Q: A phenylalanine on one of the target's helices lies beside a patch of hydrophobic strand residues, bordered by lysines and arginines. The target is the protein component of ribonuclease P from Gammaproteobacteria. How does a 94-residue minibinder meet this site?

Target: MSAQTYGKTLRLLSPGDFKQVFDKATFRAPHQHFMLLACSNGLEHPRLGLVISKKNVRHAVNRNRIKRQVREYFRLHQQELPAIDCIFLARRGLDQVDSPTLVKQLQAQFKRLSKKALRDNP

Starting binder: DEEEEEEREELISYLIILIHFIEKYMSDKLQKLVDKINKKLFKMNKKEIVKAFLEIFKQLKKEGNKKGIKIFKKYLKKHKNDQKDLKKIYKAIQ

A model of the two together, with the target as the first chain:
Amino acid sequence: MSAQTYGKTLRLLSPGDFKQVFDKATFRAPHQHFMLLACSNGLEHPRLGLVISKKNVRHAVNRNRIKRQVREYFRLHQQELPAIDCIFLARRGLDQVDSPTLVKQLQAQFKRLSKKALRDNP
Amino acid sequence: DEEEEEEREELISYLIILIHFIEKYMSDKLQKLVDKINKKLFKMNKKEIVKAFLEIFKQLKKEGNKKGIKIFKKYLKKHKNDQKDLKKIYKAIQ
């Protein structure tokens, strides 16, 4: 019915899913304001999990705005990614980054992540 | 060279992940130390990043932060063979 319903197939669903990505972290793309972690999955599409703590992004309105921006970016660019489980890990200062800048940073870092994943599993 | 820069980025990534795992056990003093490191992290060379790991561990020890120490040691033990500098850090923290 809505884009959010379709988005559930693109999400890490369990604590175990998050743990596996953190444990393997085969592909990493660090950045000043966030980090991408990923590992190969056995699916036909990528998935995304978000780790945005109150300690790193204090106010809920900003956490929710960032979640929406990252999910939207991921949904729109999923075809450019191999079959990886990916975590977006927020770092301190992320809430001070304006929306156009964050989009550019996401593009750059997801491209770096994809390049690393394709190099190891072309 | 390209290999050296890749190793540096790996160290940065390992430090970021480690900070994430100890985050909820950090004192305000340790948080201030981590904030200083984060401000300069992407300009640090490998030796400075190794020093950053050790400064965090030293602060955890100084504060008697048993949970943070345990997490730090377990993480380094798990990854010590992934990269030469991590093995060096692991040996230094016993």
């Amino acid at each position: 019915m809505s884009a959010q319903t379709y988005g559930k197939t693109l999400r890490l669903l369990s604590p175990g899913d998050f743990k596996q990505v953190f444990d393997k972290a085969t592909f990493r793309a660090p950045h000043q304001h966030f980090m991408l972690l990923a590992c190969s999955n056995g699916l036909e599409h990528p998935r995304l999990g978000l780790v945005i703590s109150k300690k790193n992004v204090r106010h809920a309105v900003n956490r929710n705005r960032i979640k929406r921006q990252v999910r939207e970016y991921f949904r729109l660019h999923q075809q450019e990614l191999p079959a990886i489980d990916c975590i977006f890990l927020a770092r301190r200062g992320l809430d001070q980054v304006d929306s156009p800048t964050l989009v550019k940073q996401l593009q750059a870092q997801f491209k770096r992540l994809s390049k690393k994943a394709l190099r190891d599993n072309p | 060279d390209e290999e050296e820069e890749e190793e540096r980025e790996e160290l940065i990534s390992y430090l970021i992940i480690l900070i994430h795992f100890i985050e909820k056990y950090m004192s305000d003093k340790l948080q201030k130390l981590v904030d200083k490191i984060n401000k300069k992290l992407f300009k640090m060379n490998k030796k400075e990043i190794v020093k950053a790991f050790l400064e965090i561990f030293k602060q955890l020890k100084k504060e008697g932060n048993k949970k943070g120490i345990k997490i730090f040691k377990k993480y380094l033990k798990k990854h010590k063979n992934d990269q030469k500098d991590l093995k060096k850090i692991y040996k230094a923290i016993q």

A: Its helix 1 lies against that phenylalanine, F22, and target P30, M35, L37 and L89. Helix 2 reaches the target's loops, and helix 4 meets target D23. All structures and binding effects here are computed estimates, untested by experiment.

Q: Binder Y25, in helix 1, has no steady target contact. Should Y25->A be considered a gain-of-binding variant?

A: No, predicted binding is about the same. Alanine makes no contact either, and backbone hydrogen bonds with target K55 and Q32 drop out at no evident cost. The starting binder remains the working design.

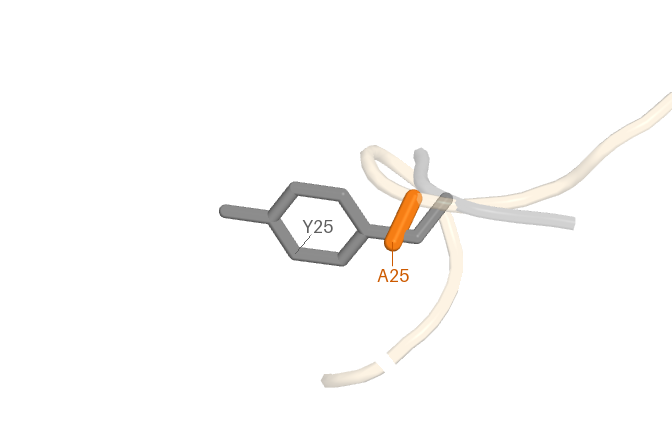
Y25->A, with the old side chain gray and the new one orange; target residues, blue in other close-ups, are too distant to draw. Only one of the repeated predictions is pictured each time, with dashes for its possible hydrogen bonds; the text follows the consensus of the predictions, so the two can differ.

Q: In helix 1, E6 pairs with target R119, while E23 touches target K55 and hydrogen-bonds to N56. Could E6->W with E23->K cost the binder some grip?

A: Yes, the modelled grip loosens. W6 rests against target K116, and K23 bonds to target S53 instead of N56. Losing two acids and adding a lysine near a basic surface may be responsible.

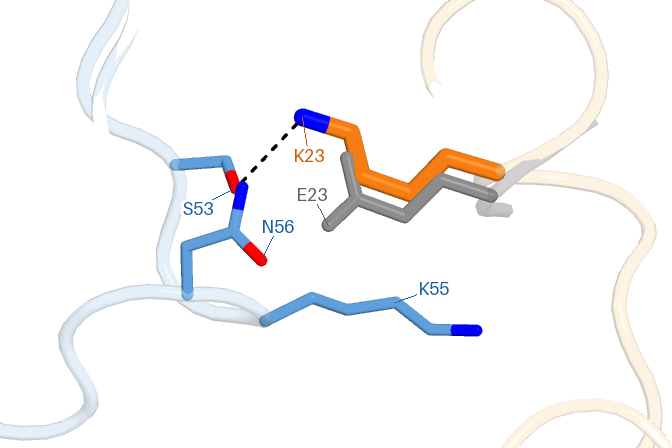
E23->K beside target S53, K55 and N56.

Q: Binder H20, also in helix 1, contacts target F22 and L89. Does H20->F with E23->M leave binding intact?

A: Yes, and predicted binding improves, making this the working design. F20 additionally reaches target V51, while M23 keeps the K55 contacts but loses the N56 bond. Better hydrophobic packing may help, though neither mutation is isolated.

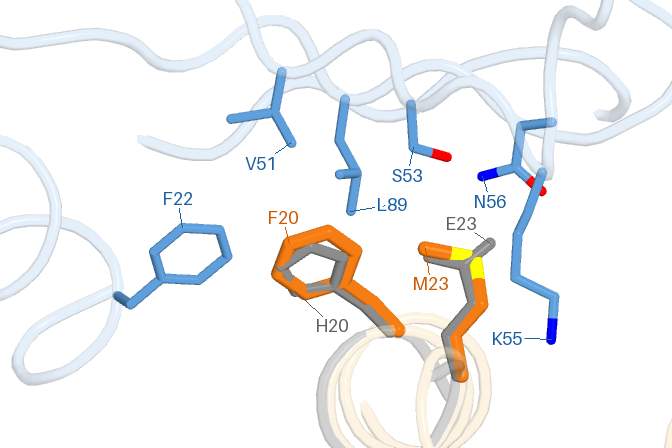
H20->F and E23->M among target F22, V51, K55, N56 and L89.

Q: Binder D85, in helix 5, has no steady partner. Is D85->E with the reversal F20->H affinity-enhancing, affinity-reducing or neutral?

A: Affinity-reducing, by prediction. E85 finds no partner and H20 loses target V51, so the reversal is the likelier cause.

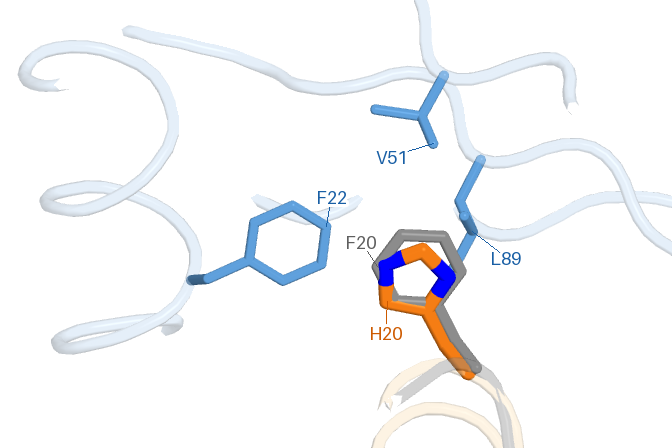
F20->H beside target F22, V51 and L89.

Q: In helix 1, E10 now only grazes target R28. Does the E10->I variant hold on as well as before?

A: Yes, even better in the model, and it becomes the working design. Isoleucine also just brushes R28, so the contacts do not explain the gain.

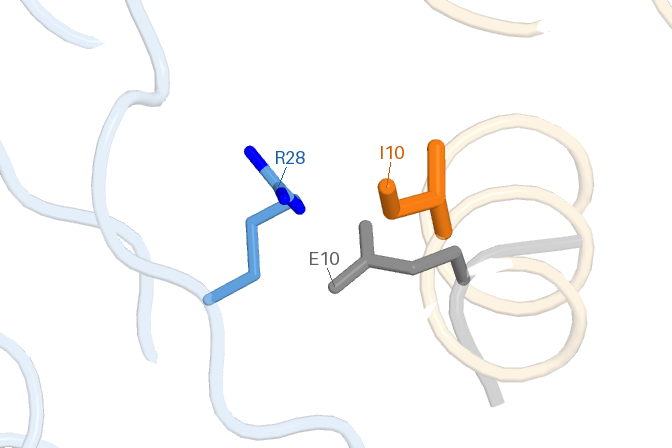
E10->I near target R28.

Q: Binder I16, midway along helix 1, sits against target M35 and R91. Is I16->V a gain-of-binding variant?

A: No, predicted binding falls sharply. Valine keeps both partners, but with one carbon fewer it may fill the space less snugly.

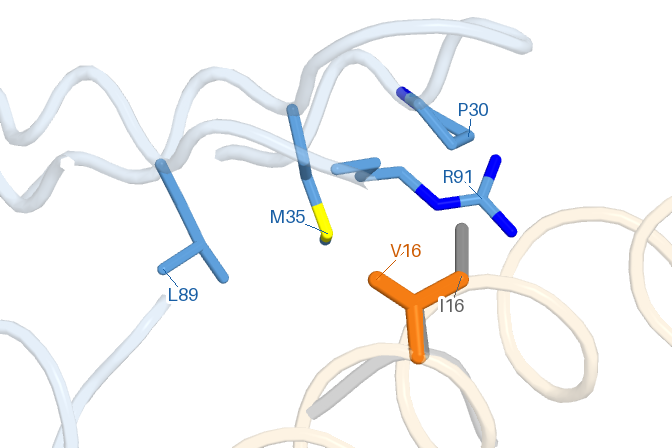
I16->V among target P30, M35, L89 and R91.

Q: Farther along, binder F21 leans on target F22. Could F21->V cost some grip?

A: Yes, the computed grip loosens. Valine has no steady target contact, probably being too short to reach the ring.

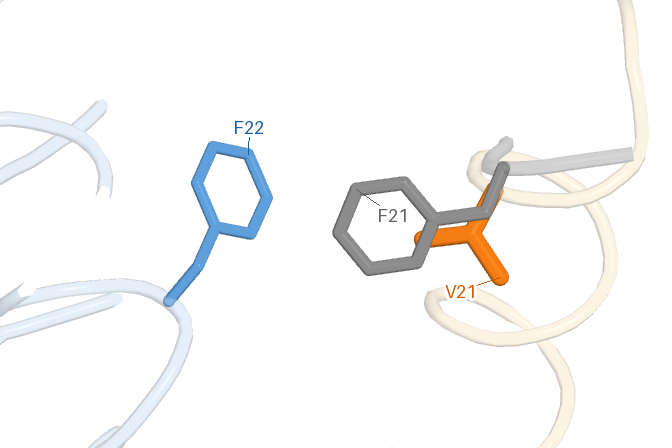
F21->V opposite target F22.

Q: In helix 1, E6 now lacks a steady partner, while E9 touches target P30 and pairs with R112 and K116. In helix 2, L41 grazes target R91. Do E6->Q, E9->K and L41->H together leave binding intact?

A: No, they severely impair predicted binding, and no reliable bound arrangement emerges. A lysine facing two positive residues is a plausible cause, though the other mutations may contribute.

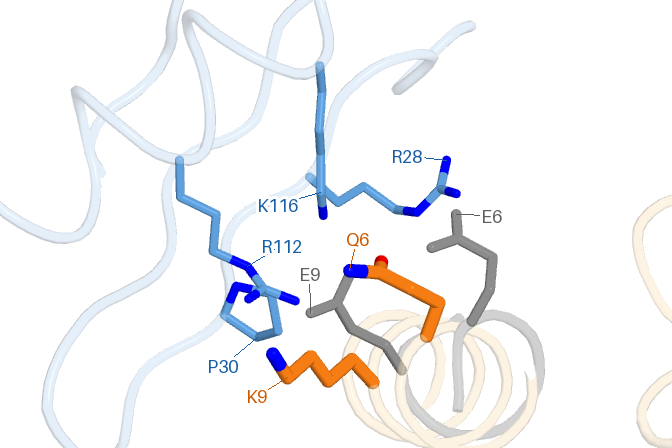
E9->K and E6->Q overlaid on the working design's pose, with target R28, P30, R112 and K116.

Q: Binder F20 contacts target F22, V51 and L89. Q31 in helix 2 touches target R92, and H79 in helix 4 skims target D23. How would you classify F20->H with Q31->E and H79->R?

A: Affinity-enhancing in the prediction, so this becomes the working design. E31 forms a salt bridge with target K55, and R79 hydrogen-bonds to the backbone of target F22 and D23. H20 again loses V51. Since that reversal accompanies a loss earlier, one or both new polar contacts probably supply the gain.

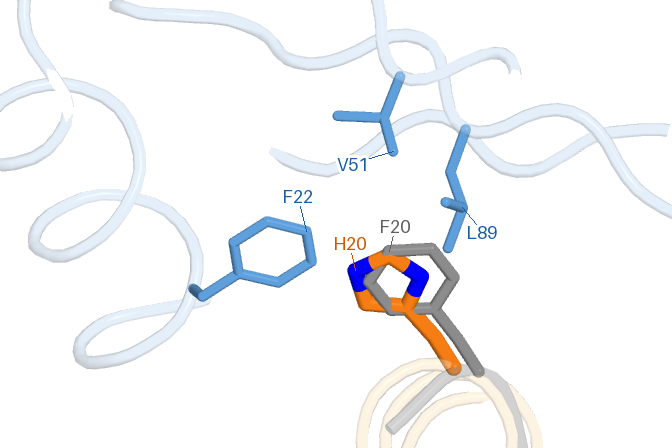
F20->H with target F22, V51 and L89.

Q: Binder E9 pairs with target R112 and K116, and shares target P30 with its helix 1 neighbor I12. Binder M23 rests on target K55. Does a variant with E9->I, I12->V and M23->F hold on as well?

A: No, it is predicted to hold far less well, and its placement is uncertain. Isoleucine cannot form E9's salt bridges, which may matter, but the three effects cannot be separated.

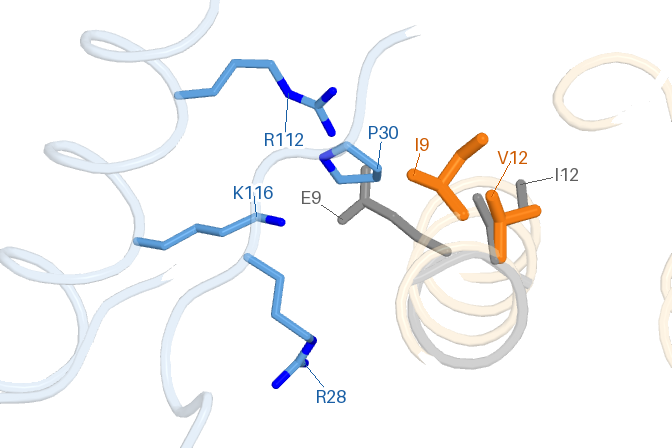
E9->I and I12->V overlaid on the working design's pose, with target R28, P30, R112 and K116.

Q: Back at binder I16, against target M35 and R91, should I16->Q count as a gain of binding?

A: No, the computed loss is large. Glutamine keeps R91 and bonds to the backbone of target H31, but both it and binder S13 lose M35. A hydrogen bond seems a poor trade for that nonpolar contact.

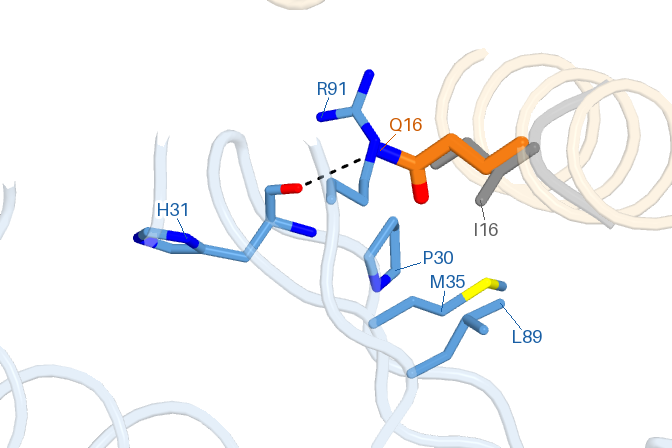
I16->Q among target P30, H31, M35, L89 and R91.

Q: I17 in helix 1 contacts target M35 and L37, and K39 in helix 2 brushes target Q32. Could I17->V with K39->R weaken the grip?

A: Yes, the predicted grip loosens. V17 keeps both partners and adds target F22, while R39 has no steady contact. The contacts offer no clear explanation.

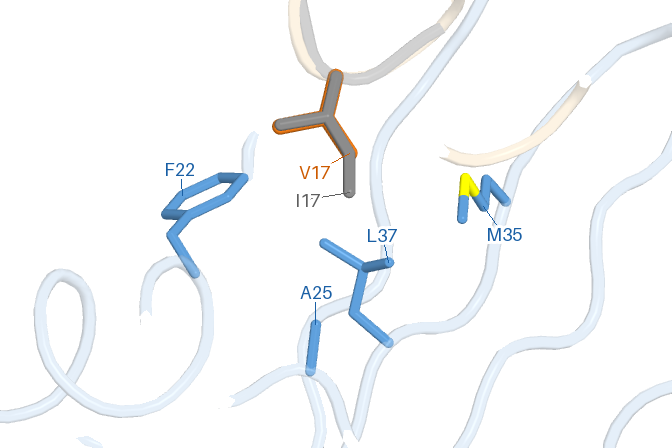
I17->V beside target F22, A25, M35 and L37.

Q: F42 in helix 2 covers target P30, H31 and Q32, while binder I16 meets target M35 and R91. Does I16->F with F42->T leave binding intact?

A: No, modelled binding suffers greatly. F16 adds target L89, but T42 retains only Q32. Crowding at position 16, the missing ring at 42, or both could explain it.

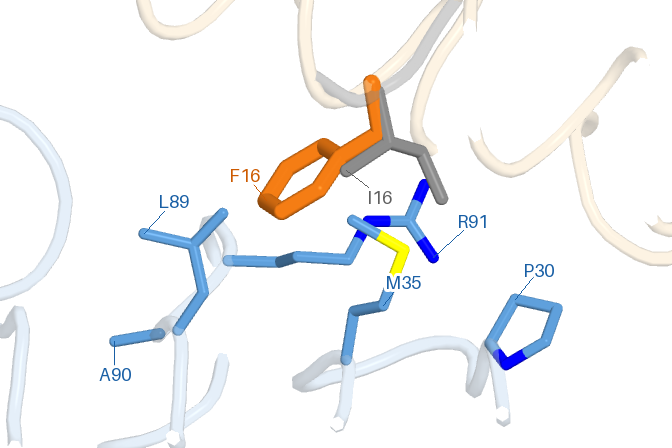
I16->F among target P30, M35, L89, A90 and R91.

Q: At those same positions, how would you classify I16->E with F42->D?

A: Strongly affinity-reducing, by prediction, with no dependable pose. Both mutations put charges where hydrophobic side chains sit against the target, and shedding their water is probably costly.

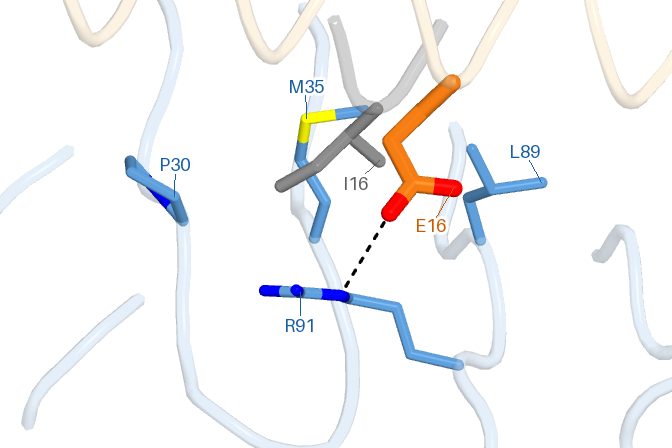
I16->E overlaid on the working design's pose, with target P30, M35, L89 and R91.

Q: Binder L41 makes only glancing contact with target R91. Does the L41->W variant hold on as well?

A: No, far less well in the model. Tryptophan contacts target H31, Q32 and R91, but binder F42 loses target P30 and H31. The bulky ring appears to displace its neighbor.

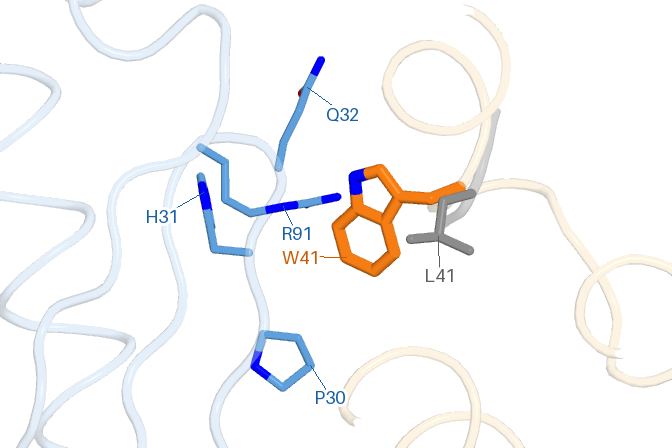
L41->W beside target P30, H31, Q32 and R91.

Q: S13 in helix 1 nestles against target R28 and M35, and binder K39 grazes target Q32. Is S13->K with K39->D a gain-of-binding variant?

A: No, predicted binding drops steeply, and the binder cannot be placed reliably. Lysine may be too long for serine's space and repelled by R28, though K39->D could also contribute.

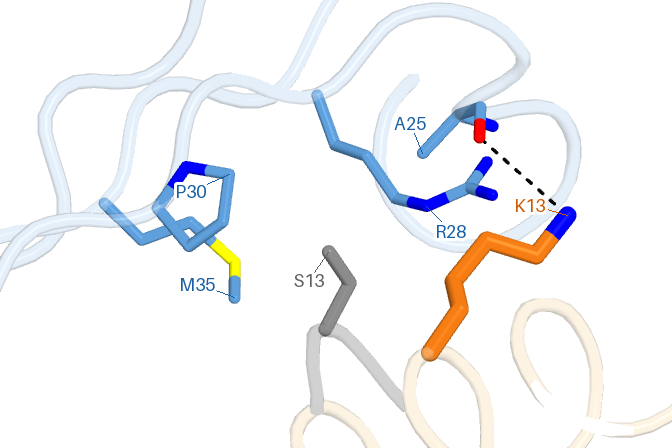
S13->K overlaid on the working design's pose, with target A25, R28, P30 and M35.

Q: Binder M23 touches target K55, and D35 in helix 2 pairs with target R92. Could M23->A and D35->E, together with S13->Q, cost some grip?

A: Yes, the computed grip loosens greatly, leaving no trustworthy pose. Enlarging position 13 is again a suspect, but trimming M23 or lengthening D35 may matter too.

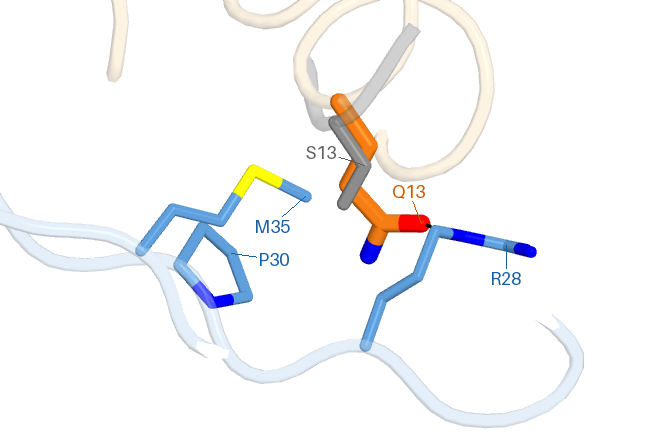
S13->Q overlaid on the working design's pose, with target R28, P30 and M35.

Q: Binder E9 meets target P30, R112 and K116, I17 meets target M35 and L37, and F21 meets target F22. Do E9->P, I17->V and F21->Y together leave binding intact?

A: No, predicted binding is much weaker, and the binder shifts. P9 only grazes P30, V17 keeps just L37, and Y21 trades F22 for a hydrogen bond to target D23. Binder R79 loses its bonds to the target backbone. Proline removes the salt bridges and may distort helix 1, though its share is uncertain.

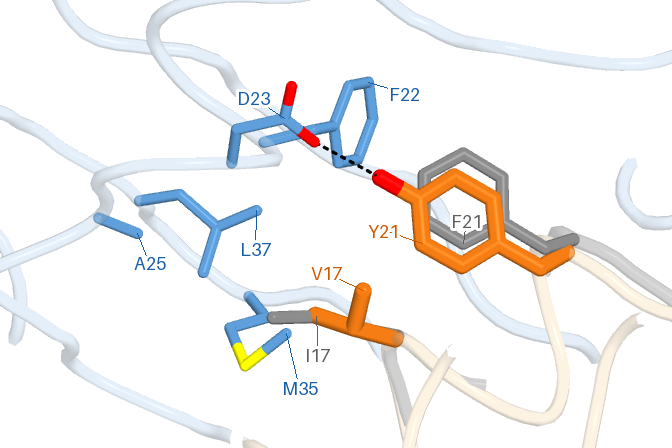
I17->V and F21->Y among target F22, D23, A25, M35 and L37.

Q: Which design comes out best overall?

A: The one carrying E10->I, E23->M, Q31->E and H79->R, with histidine restored at position 20. It is predicted to bind far better than the start, with a confidently modelled interface.

Its sequence: DEEEEEEREILISYLIILIHFIMKYMSDKLEKLVDKINKKLFKMNKKEIVKAFLEIFKQLKKEGNKKGIKIFKKYLKKRKNDQKDLKKIYKAIQ

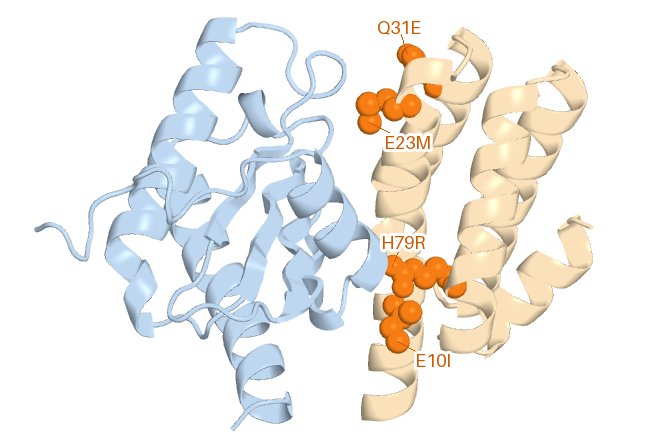
The final complex, with the target pale blue, the binder pale orange and side chains that differ from the start as orange spheres.

Q: What does this target want from a binder?

A: The predictions favor a closely fitted hydrophobic center. The clearest cases are binder I16 against target M35 and R91, where even valine is costly, and binder F21 against target F22. Combined mutations also suggest keeping binder I12 and F42 on target P30, I17 on target M35 and L37, and a small residue at 13. Histidine and phenylalanine at 20 both appear in improved designs.

Around that center, the predictions favor complementary polar groups: binder E9 facing target R112 and K116, E31 facing target K55, D35 facing target R92, and R79 reaching the target backbone at F22 and D23. Nonpolar I10 and M23 also suit the binder. The predictions argue against polar residues at 16, tryptophan at 41 and, less certainly, long side chains at 13 or losing the acid at 9 or the ring at 42.